Substitutions in a minibinder directed at a single-stranded DNA-binding protein

The target was the single-stranded DNA-binding protein from Planctomycetota.

Target sequence: MASYNRVILLGNLVRDIELKYTTSRLAVCQNAIAVNERRKNAAGEWVDETSFVDVTFFGRTAEVVAEYLGKGSPIFVEGKLKQDTWEKDGQKRSKLYVIVDRMQLIGSRNESKGSGAPRPQSNGNRFADQEQHVSPDMHVSEVGDGGFIDEDMPF

Starting minibinder: SMSFEEKLEYMLDALDNPERLPRLTPFDIAMLRRFFRGVDKDDPEKVDFARRHIDHLIRYYVQ

Modelled complex:
Amino acid sequence: MASYNRVILLGNLVRDIELKYTTSRLAVCQNAIAVNERRKNAAGEWVDETSFVDVTFFGRTAEVVAEYLGKGSPIFVEGKLKQDTWEKDGQKRSKLYVIVDRMQLIGSRNESKGSGAPRPQSNGNRFADQEQHVSPDMHVSEVGDGGFIDEDMPF
Amino acid sequence: SMSFEEKLEYMLDALDNPERLPRLTPFDIAMLRRFFRGVDKDDPEKVDFARRHIDHLIRYYVQ
């Protein structure tokens, strides 16, 4: 039986951009997208709701995000839900997030991020620190720990 | 059924009439308008992205 897993999000990046590299030199960017919606509550009133959806960019999309976008930048993405599970201190932990495989930039929200900067030299950062650890189920030990939520997750 | 170009025109018209989009915030409307106005250029990736999603955007958001 085939399954189908697609997530489409339109919103704004919520954290500062941090680009990391795996030991195999794959670029990784972990962030979240604030997704807004207005909906009518039980009392018939329109209310604003915001969801924060964890997202991960890999490879070229991670590099594009780091070069052109920043906190607050609008973005339109398509990807799939991924659940990672691991154990820390004897306790089972899990994280649900979207792996982005397609994206579209919506203008230049954060012009101060990289306008005119000498970005070519930043390619010397392929020496990724081991903090990049968003992984499929097999990379538990290969990717070092770090990132934003290093307390609760191995990535 | 509607062609993609007809759907694009329909979506852009709705984006110019916010009362038809009660579930979108003003920022969402502006983002979508900017995105769809950039379609139908020499950017096949943007065209493909729009083609993949326009039907459900219309169905879900346009009154």

All structures and effects on binding described here were computed, not measured.

(1) K46Q, in helix 3 of the binder, ranked about the same as the starting design and was not kept. Lys46 had rested against target Gln104, which the glutamine only grazed. The binder shifted, its Glu45 forming a salt bridge with target Arg102 and its Phe35 and His53 reaching target Ile106 and Phe76, respectively. These gains may have offset the loss.

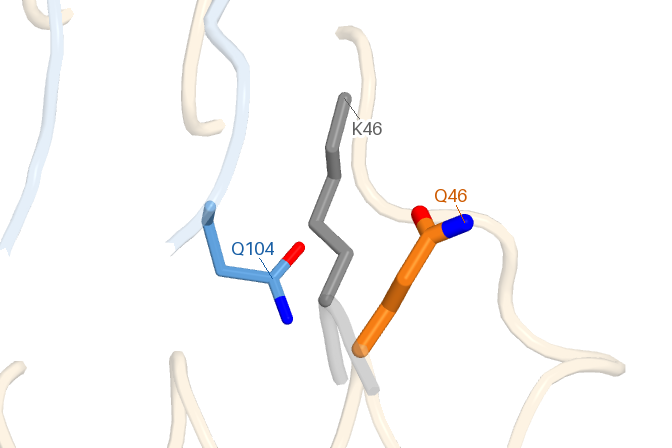
K46Q beside target Gln104, with the old side chain in gray, the new one in orange and the target in blue. Only one of the repeated predictions is pictured each time, with dashes for its possible hydrogen bonds; the discussion ignores those that don't recur across predictions.

(2) R34F, in helix 2, was disfavored by the calculation. Arg34 had lain against Ile106 and Gly107 in a target loop, whereas phenylalanine met only Gly107. Although more hydrophobic, the rigid ring may have followed this surface less well than a flexible chain.

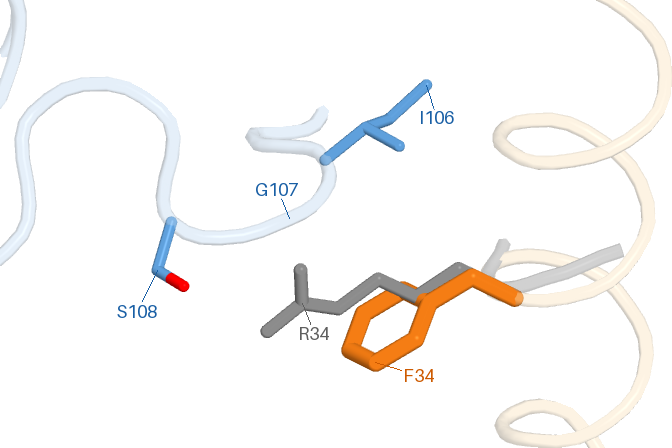
R34F with target Ile106, Gly107 and Ser108.

(3) D48E, in helix 3, was predicted to be tolerated, without benefit. The longer side chain turned a marginal contact with target Arg102 into a salt bridge. Such pairs often barely repay the cost of displacing water, which may explain the result. The starting design was retained.

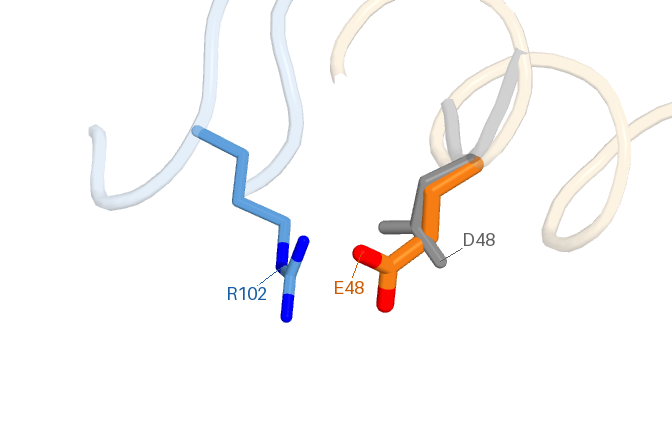
D48E with target Arg102.

(4) D28N, in helix 2, ranked better and gave the best design so far. Asp28 had only brushed target Leu10 and Asn36, but asparagine formed a hydrogen bond to the Asn36 backbone, and binder Thr25 settled against the same residue. An amide can donate a hydrogen bond where a carboxylate cannot, which probably suited this target strand.

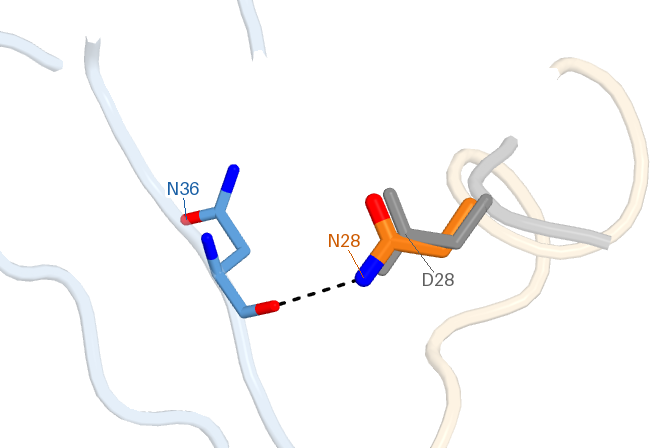
D28N with target Asn36.

(5) F49W, in helix 3, ranked far worse than the D28N design. Phe49 had sat against target Phe76, Val77, Glu78, Arg102 and Gln104, and tryptophan added Met103. However, binder Leu32, Lys46 and His53 lost their packing against target Phe76, Gln104 and Glu78, respectively. The larger ring seemed to fit only at its neighbors' expense.

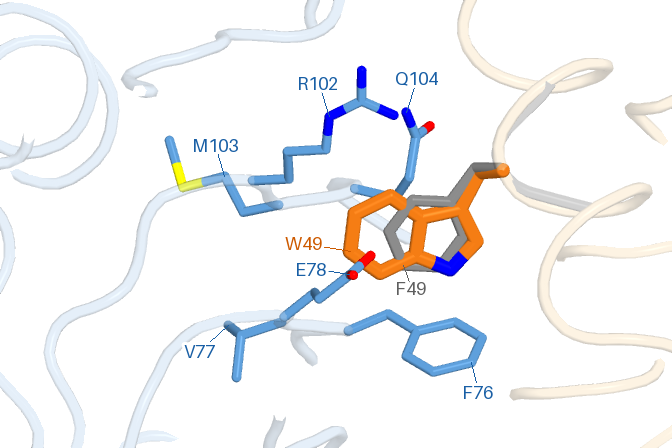
F49W with target Phe76 to Glu78 and Arg102 to Gln104.

(6) F35R, in helix 2, was predicted to be severely damaging. Phe35 had covered target Phe76 and Gln104, and with arginine there the binder could not be placed reliably. Exchanging an aromatic ring for a charge presumably spoiled a largely nonpolar contact.

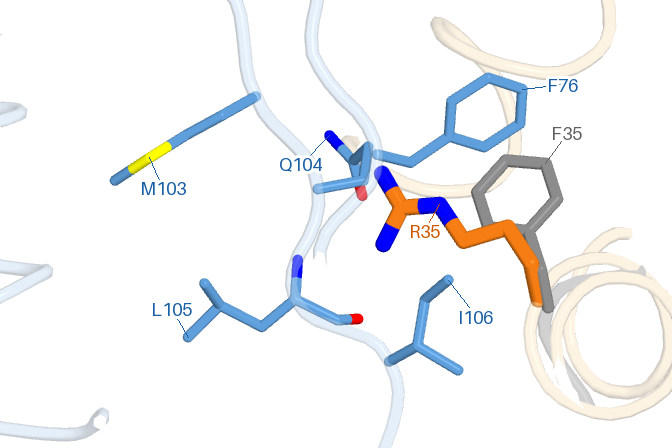
F35R with target Phe76 and Met103 to Ile106.

(7) The calculation strongly disfavored F49K. No dependable model of the complex emerged, so the new contacts were unknown. A slender, charged lysine probably could not replace the ring that had spanned the target strands bearing Phe76 and Gln104. Together with F49W, this suggested that both size and chemistry mattered here.

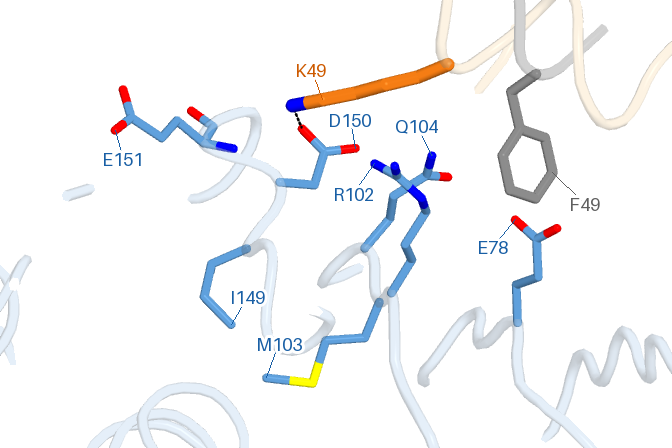
F49K with target residues including Glu78, Arg102, Met103 and Gln104.

(8) P22N, in the binder loop before helix 2, ranked worse. Pro22 had leaned on target Trp46, while asparagine found no lasting partner. New packing of binder Arg23 against target Glu37, and of binder Leu57 against target Phe76, did not compensate. Proline rings pair well with aromatic faces, and losing this pairing was the likely cost.

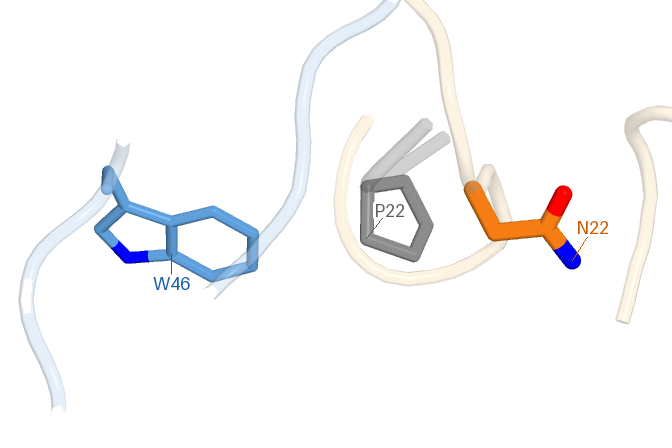
P22N with target Trp46.

(9) M31W, in helix 2, was predicted to be highly damaging. Tryptophan kept the methionine's contacts with target Leu10, Pro74 and Ile106 and extended to Phe76 and Gln104. Binder Phe27 and Asn28 also gained packing, but binder Phe35 lost its hold on target Phe76. The indole may therefore have crowded out a more valuable contact than any it added.

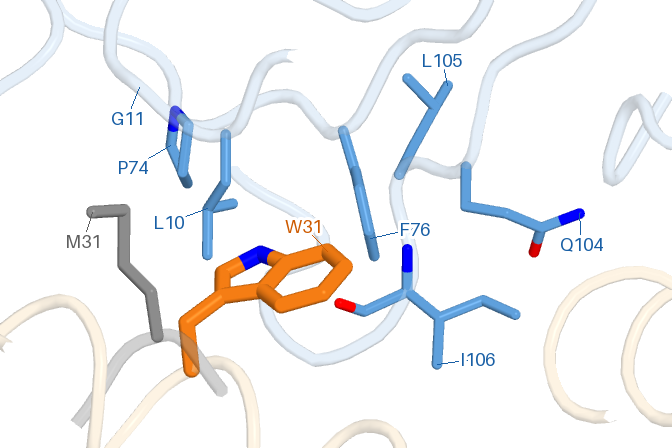
M31W with target residues including Leu10, Pro74, Phe76, Gln104 and Ile106.

(10) R52W, in helix 3, ranked far worse and left the binder's position uncertain. Arg52 had formed a salt bridge with target Glu78 and lain alongside target Arg102 despite their like charges. Losing the bridge, adding a bulky ring, or both probably outweighed any relief from repulsion.

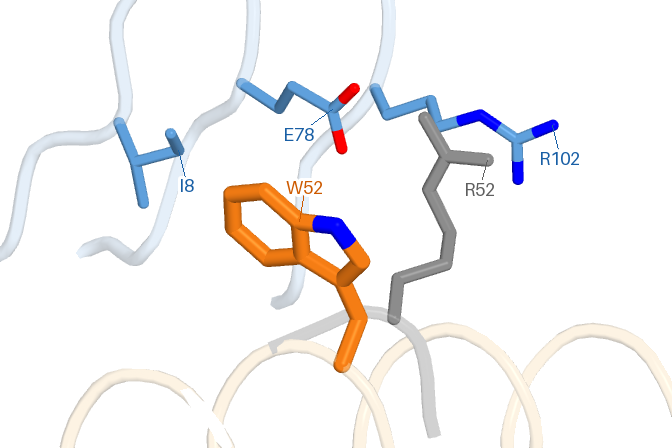
R52W with target Ile8, Glu78 and Arg102.

(11) R23E, in the loop before helix 2, was favored by the calculation and joined D28N in the best design so far. Arg23 had paired with target Glu37 at the start, but after D28N it kept only a main-chain hydrogen bond to the backbone of target Arg38. Glutamate preserved that bond and added packing against target Trp46, while binder Pro22 gained a backbone hydrogen bond to Arg38. The loop apparently sat better, perhaps helped by a negative charge near the target arginine.

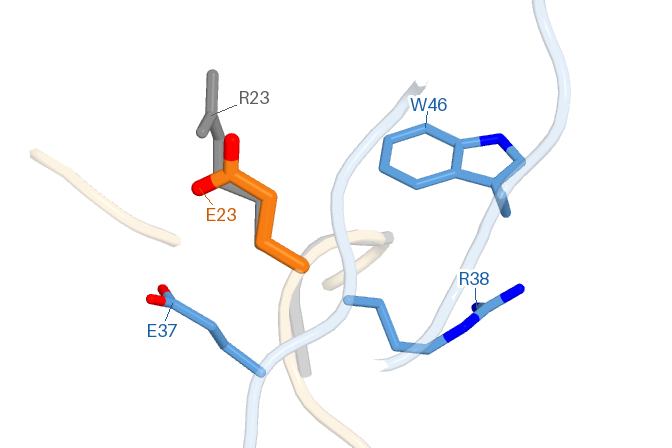
R23E with target Glu37, Arg38 and Trp46.

(12) E45Y, in helix 3, ranked worse than the design carrying D28N and R23E. Both side chains merely skimmed target Gln104, so the direct contacts did not explain the result. The cost may have been indirect, since binder Glu23 lost its packing against target Trp46, and binder Asp48 lost a salt bridge it had by then formed with target Arg102.

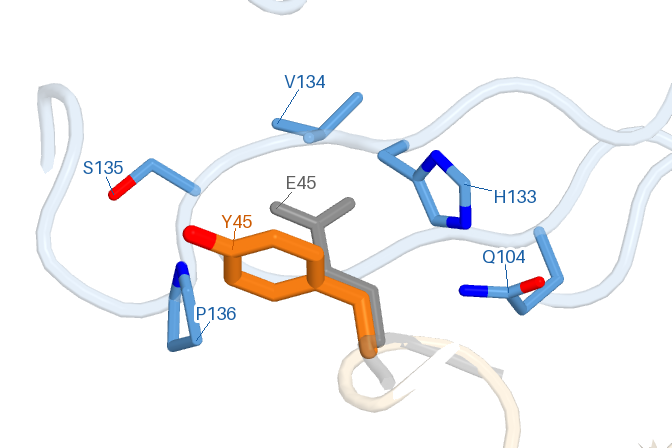
E45Y with target Gln104 and His133 to Pro136.

(13) K46Q, now made alongside D28N and R23E, was disfavored. The lysine's packing against target Gln104 gave way to glancing contacts with Gln104 and Arg109. Binder Glu45 and His53 gained the same partners as in the first trial, and binder Met31 reached target Gly11. This time, however, binder Pro22 lost its hydrogen bond to target Arg38, and binder Leu32 and Arg34 parted from target Phe76 and Gly107. The effect of the substitution thus appeared to depend on the surrounding design.

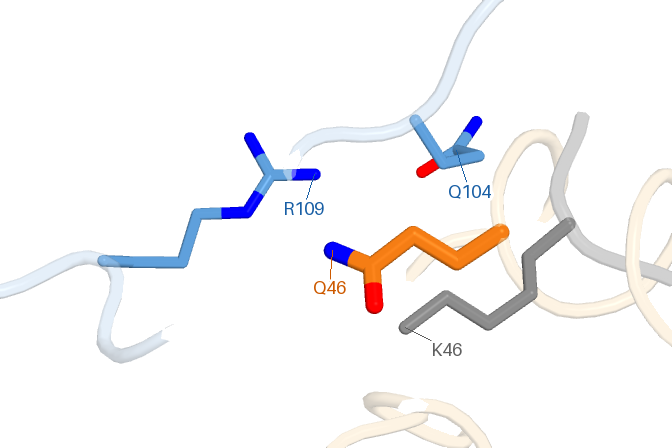
K46Q with target Gln104 and Arg109.

(14) F27N, in helix 2, was predicted to be advantageous and was added to the best design so far. Phe27 had rested on target Asn12, whereas asparagine formed a hydrogen bond with it. Matching one amide with another plausibly served better than covering a polar group with a nonpolar ring, even though binder Arg34 lost its packing against target Gly107.

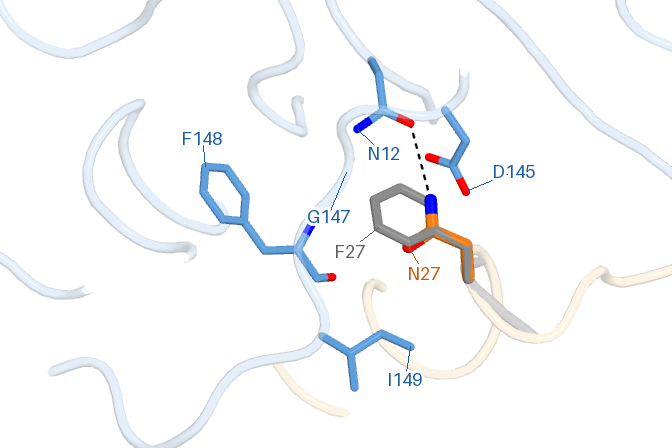
F27N with target Asn12, Asp145 and Gly147 to Ile149.

(15) R34K, in helix 2, left the ranking about unchanged, and arginine was kept. Both side chains lay against target Ile106. Set beside R34F, this suggested that a long, flexible, positively charged side chain sufficed and that the guanidinium group was dispensable.

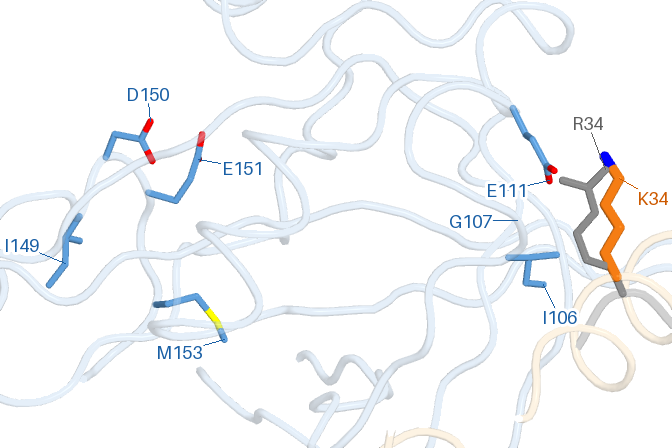
R34K with target residues including Ile106, Gly107 and Glu111.

(16) L32E, in helix 2, ranked far worse. Leu32 had touched target Leu10 and Phe76, but glutamate retained only Leu10, and the binder shifted. Its His53 gained target Phe76, while its Met31, Lys46 and Phe49 lost target Ile106, Gln104 and Val77, respectively. A carboxylate is costly to bury against nonpolar residues, which probably unsettled the wider interface.

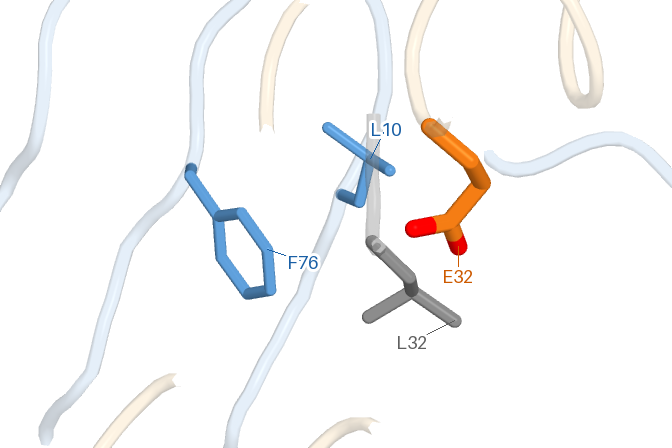
L32E with target Leu10 and Phe76.

The best design overall carried R23E, F27N and D28N. It ranked far better than the starting design, and its interface was predicted with confidence.

Final sequence: SMSFEEKLEYMLDALDNPERLPELTPNNIAMLRRFFRGVDKDDPEKVDFARRHIDHLIRYYVQ

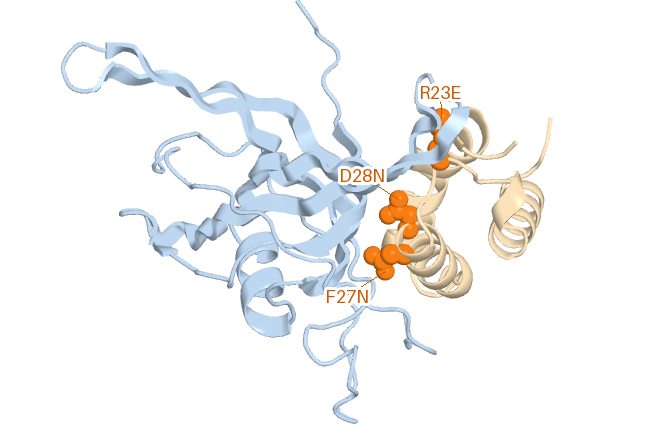
The final complex, with the target in pale blue, the binder in pale orange and the side chains changed by R23E, F27N and D28N as orange spheres.

The predictions favored a binder with a closely fitted nonpolar center. Binder Met31, Leu32 and Phe35 covered the target surface formed by Leu10, Pro74, Phe76, Gln104 and Ile106, and binder Phe49 spanned the target strands from Phe76 to Glu78 and from Arg102 to Gln104. Around this center, the calculation preferred to keep binder Arg52 against target Glu78, Lys46 against target Gln104 and Pro22 against target Trp46, with arginine or lysine at position 34 beside target Ile106.

The predicted gains came from polar side chains outside that center: asparagines at binder positions 27 and 28, hydrogen-bonded to target Asn12 and the Asn36 backbone, and glutamate at position 23, near target Arg38 and Trp46. The predictions argued most strongly against tryptophan at binder positions 31, 49 and 52 and against the charged residues tried at 32, 35 and 49, and less strongly against the aromatic rings tried at 34 and 45.